Side-chain swaps in a minibinder against a YadA-like protein

The target is a YadA-like family protein from Brevundimonas.

Target sequence: MPGDVEVYQQFRVYDVAQAAVDTVRQDLRAFRDLQDRNLSQGLALAGALEIQGPAEGRSNRFGMSSATYDGTLAVGLSYSRRSNNLDLGAGMSFTEDKVMGKVSAGWSW

Starting binder sequence: MSEEKFKKIKEIFENELGKQFDKVAKKFKKQFGDKKNVLVQIPIYVDDDGKPYLKLQQSTDEELKEDLLKELLKAAEIVLKKIDIVRQ

Predicted structure:
Amino acid sequence: MPGDVEVYQQFRVYDVAQAAVDTVRQDLRAFRDLQDRNLSQGLALAGALEIQGPAEGRSNRFGMSSATYDGTLAVGLSYSRRSNNLDLGAGMSFTEDKVMGKVSAGWSW
Amino acid sequence: MSEEKFKKIKEIFENELGKQFDKVAKKFKKQFGDKKNVLVQIPIYVDDDGKPYLKLQQSTDEELKEDLLKELLKAAEIVLKKIDIVRQ
């Protein structure tokens, strides 16, 4: 009598533990999928965020670029200006869901 | 992205950033004009709630003077102000 009740309670404990493990597995998969999407967009955005300096003999450049990573496409727009040894630039990149920007100033010889 | 949005962004970049770049150039040359190979960048990130945050990255240990940093941040604000056009 007591042994039968104790065995039944042990099976119920295992069933509850298995359900908890399955829930944790589902949560881990969801978290990983979210991280993969964030990584893909971040890398595509960074790749498309290109600021090219003006061509030789020119003072200004407006440009467009694109990058893809793991199925995510990003498009970038940029503007740069050269004043002697100083290159200045600003740009933005975007996917369907996210946007990134940058300002840059570089002095070189 | 529509052709109208692209053309509008191009015009804003050329007009508003050009004027702000002249101000940045003046301050940048004042602080770093006698130095070698100085790069300053301000990446701009926008989170899922639309809240922006900026980071300052520079190739030199010399702190930016306040007037230069101010002009660089104004350039970053122009980029932020126009990001909404692209997202629409």

All structures and effects on binding described here are computed predictions, not measurements.

What does D22W/L72Y do to the starting binder? It is predicted to weaken binding greatly. In the parent, meaning the best design so far, D22 on helix 1 forms a salt bridge with target R81, and L72 on helix 2 grazes target V103 and A105. The variant cannot be placed reliably, so its contacts are unknown. Lost charge pairing or added bulk could be responsible.

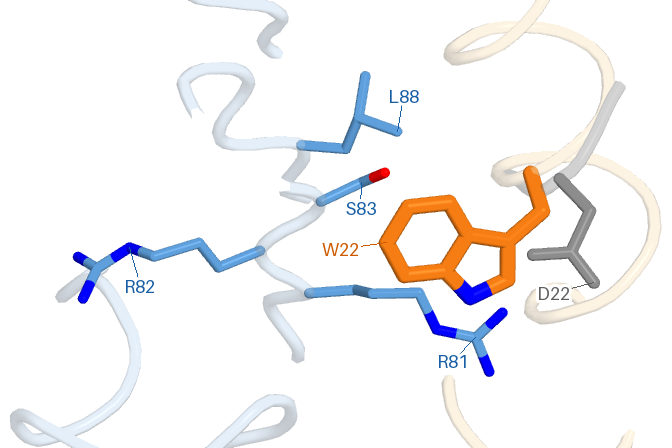
D22W overlaid on the parent's pose near target R81, S83 and L88, with the old side chain gray, the new one orange and target residues blue. These views use one predicted model apiece and draw its polar contacts as dashes; the text counts only contacts that most of the models share.

How does K29I/I83M fare? The pair is predicted to strengthen binding and becomes the parent. On helix 1, I29 keeps the lysine's contact with target W107 but gives up its hydrogen bond to S83 and its packing against L86. On helix 2, M83 still meets target M92 and V99 and also reaches M100 and G101. Flexible methionine may fit that strand better than branched isoleucine, though this trial cannot divide the credit.

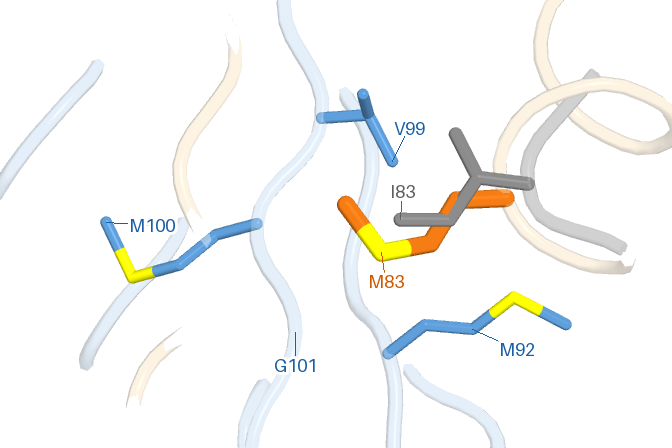
I83M beside target M92, V99, M100 and G101.

What about F21W/D22Q, both on helix 1? Predicted binding weakens, and the parent stays. Binder F21 lies against target Y79, L88, G89 and A90, whereas W21 keeps L88 and G89 and trades the others for V103. Neutral Q22 loses the salt bridge to target R81. Binder F13 and L17 also shed some packing, so the larger ring, the missing charge or both may unsettle the helix.

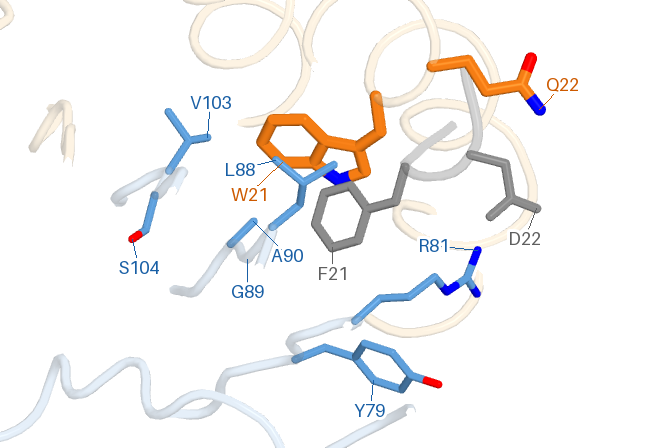
F21W/D22Q with target Y79, R81, L88, A90 and V103.

What happens with F28N on helix 1? This swap is predicted to strengthen binding greatly and is carried forward. Binder F28 rests against target L86, A105 and W107. Asparagine leaves A105, keeps the other contacts and adds a hydrogen bond to W107. Binder F32, V38 and V40 now pack against that tryptophan too, although the binder loop from K35 to N37 loses contacts. Removing the phenyl ring plausibly lets the binder close around target W107.

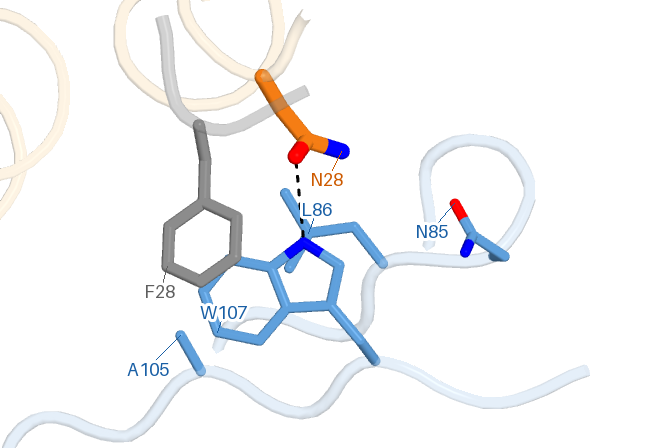
F28N among target N85, L86, A105 and W107.

How does the binder respond to F6A/L68Q? Modelled binding is much weaker, so neither swap is kept. F6 on helix 1 covers target F62, M64 and L77, while L68 on helix 2 only brushes target W107. No reliable pose emerges for the variant. Stripping the ring from a hydrophobic patch is a likely cause, but the polar glutamine may contribute.

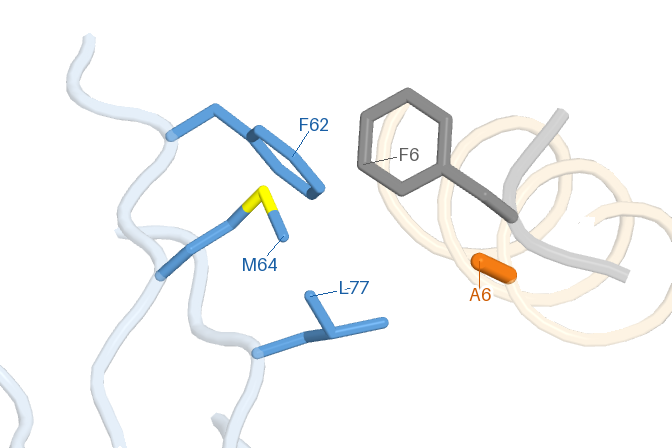
F6A facing target F62, M64 and L77.

Does K82A on helix 2 make a difference? It is predicted to strengthen binding and joins the parent. Lysine and alanine both merely skim target M92. Elsewhere, binder Q41 gains packing with target S104, while binder N28 and L72 lose some of theirs. These contacts do not clearly explain the gain.

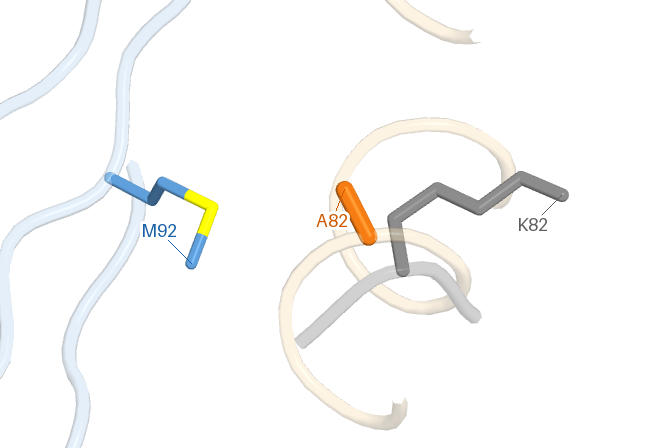
K82A next to target M92.

What follows from L72A on the same helix? Predicted binding weakens sharply, and leucine stays. Binder L72 has only glancing contact with target L88, V103 and A105, and alanine has no lasting contact. On helix 1, binder F13 loses target G91, binder E14 loses target Y79, and the binder's G18 backbone loses its hydrogen bond to target R81. The leucine may therefore support the fold that positions helix 1.

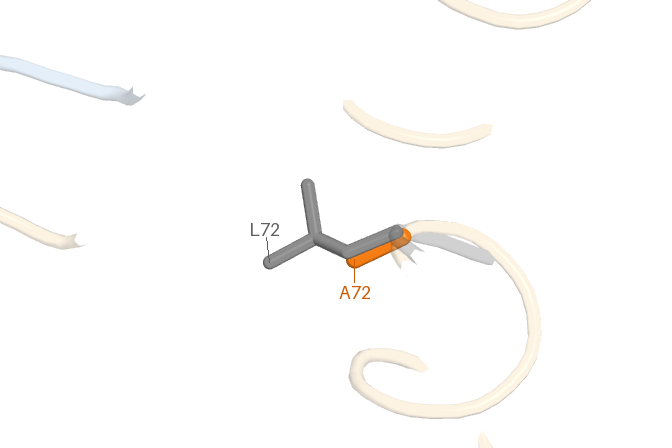
L72A, with the parent binder overlaid on the variant's pose.

Does K36R, in a binder loop, matter? Predicted binding is about the same, and the parent stands. Lysine lightly touches target W107, S108 and W109, and arginine is similarly loose against W107 and W109. That fits a charge-preserving swap at the edge of the interface.

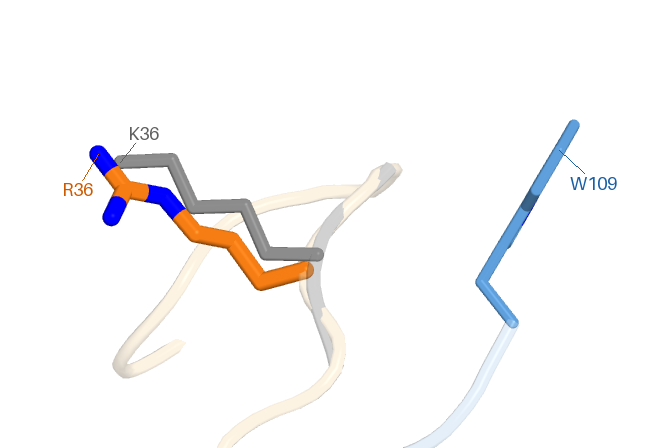
K36R near target W109.

What does I44L do on the binder's strand? It leaves modelled binding essentially unchanged and is not kept. Both residues lie against target G101 and share a backbone hydrogen bond with it. Some packing with target V103 and S104 is lost elsewhere, but the main-chain pairing appears to accept either side chain.

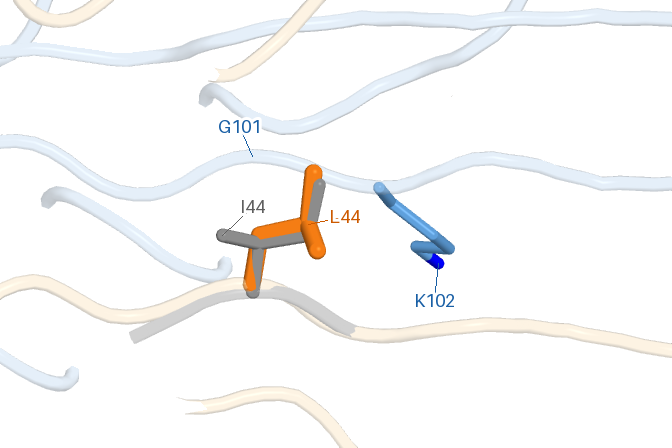
I44L alongside target G101 and K102.

How does A25L/L72H turn out? It is predicted to weaken binding severely and is dropped. On helix 1, A25 grazes target S83, L86 and L88, whereas L25 packs against S83. On helix 2, H72 still brushes target V103 and A105, but no longer L88. Binder F32 and V38 lose their packing with target W107. Given the L72A result, replacing that leucine is the likelier cause, though this trial does not isolate it.

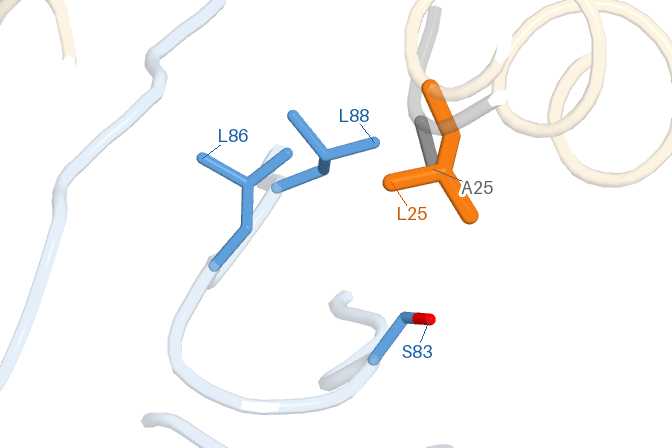
A25L with target S83, L86 and L88.

What if N28Q lengthens the amide on helix 1? Computed binding hardly moves, so asparagine remains. In the current parent, N28 has a backbone hydrogen bond to target W107, while Q28 instead packs against target L86 and W107. That particular bond seems dispensable.

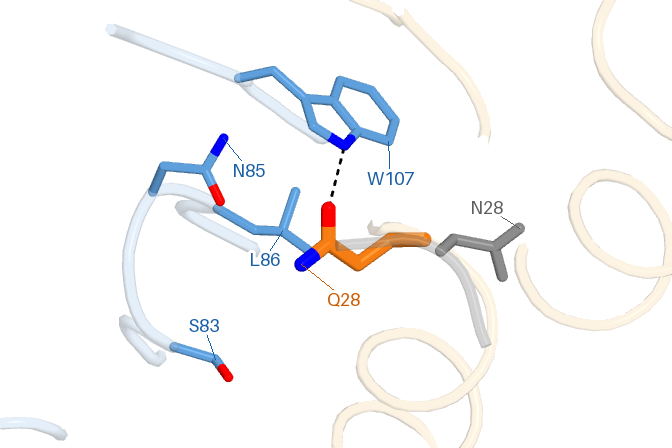
N28Q amid target S83, N85, L86 and W107.

And L17I, earlier on that helix? No real change in binding is predicted, and the parent is retained. Either side chain sits against target Y79 and A90, suggesting that this hydrophobic spot tolerates a shift in branching.

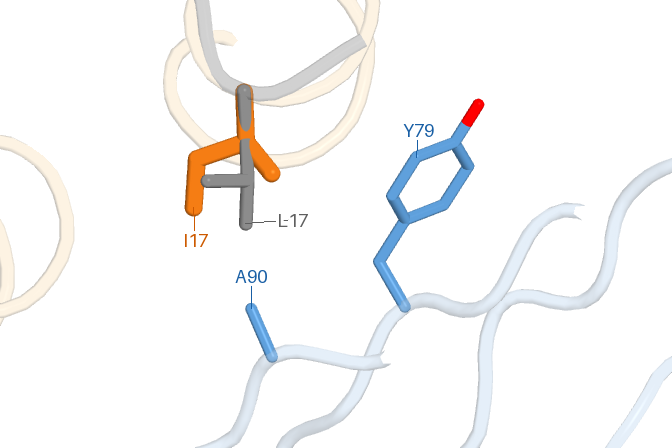
L17I against target Y79 and A90.

What comes of A25L/I29V on helix 1? Predicted binding stays level, and the pair is not adopted. L25 packs against target R81, S83, L86 and L88, where alanine made little contact, but V29 loses the isoleucine's hold on target S83 and N84. Gain and loss may cancel. Tolerance of L25 here also points further toward L72H as the trouble in the earlier pairing.

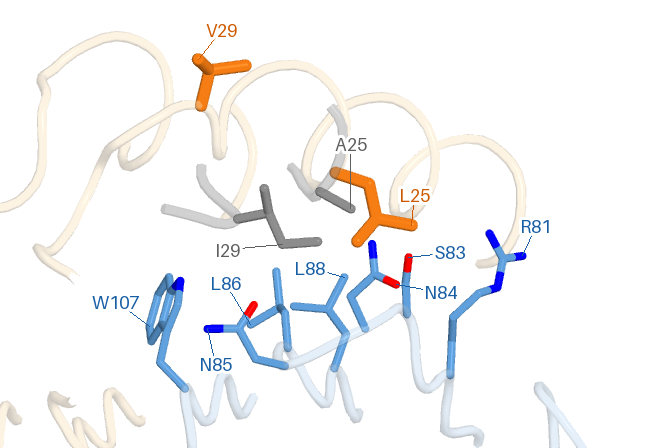
A25L/I29V with target R81, S83, N84, L86 and L88.

What is the effect of a negative charge from N28D? Binding is predicted to be much the same, so the parent holds. Binder D28 packs against target L86 and W107 and, like asparagine, hydrogen-bonds to W107. Since asparagine, glutamine and aspartate perform alike, the earlier gain probably comes from exchanging a bulky ring for a smaller polar group.

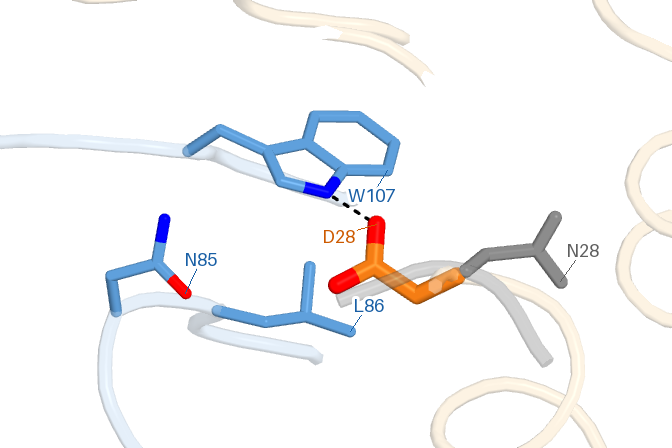
N28D beside target N85, L86 and W107.

How does A82L on helix 2 compare? Modelled binding is on a par with the parent, which keeps alanine. Leucine makes fuller contact with target M92, while binder I9 and L17 lose packing with target L77 and Y79, respectively. The benefit of K82A may thus reflect removing lysine more than making room.

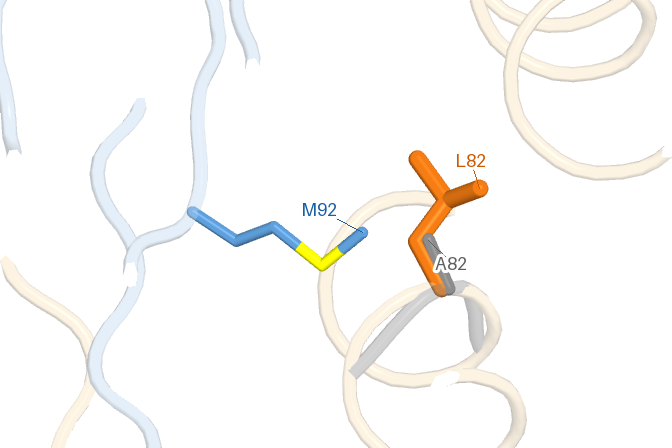
A82L next to target M92.

Where does N37Q, in the loop before the binder's strand, lead? It has little effect on predicted binding and is left out. N37 hydrogen-bonds to the backbone of target W109, whereas the longer Q37 rests against target S108, apparently an even exchange.

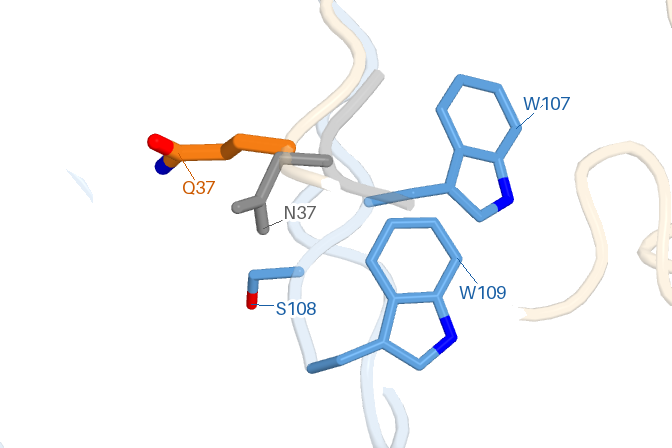
N37Q near target W107, S108 and W109.

Which design is best overall? It carries F28N/K29I/K82A/I83M and is predicted to bind far more strongly than the start, with a confidently modelled interface.

Final binder sequence: MSEEKFKKIKEIFENELGKQFDKVAKKNIKQFGDKKNVLVQIPIYVDDDGKPYLKLQQSTDEELKEDLLKELLKAAEIVLKAMDIVRQ

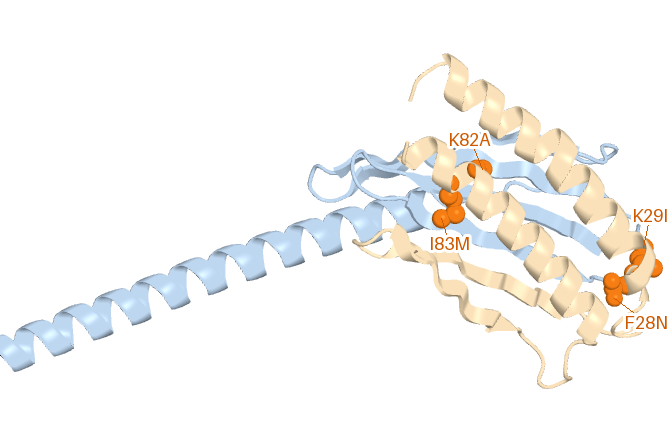
The whole final complex, with the target pale blue, the binder pale orange and the side chains that differ from the start as orange spheres.

What does this target want from a binder? The predictions favor hydrophobic cover for its strands. Binder F6, F13 and F21 lay aromatic rings across target F62, L77, Y79 and L88, with leucine or isoleucine at binder position 17 and acidic D22 paired with target R81. The binder's strand, through V38, V40, I42 and I44, bonds backbone to backbone with target W107, A105, V103 and G101.

They also favor a modest polar residue at binder position 28, with hydrophobic neighbors around target W107, and alanine or leucine at binder position 82. Binder M83, by target M92 and V99, is favored in combination with I29. The things to avoid are phenylalanine at binder position 28, lysine at 82 and replacing L72, however slight its direct contact. Changing binder F6, F21, D22 or L68 also looks risky, although that evidence comes only from paired swaps.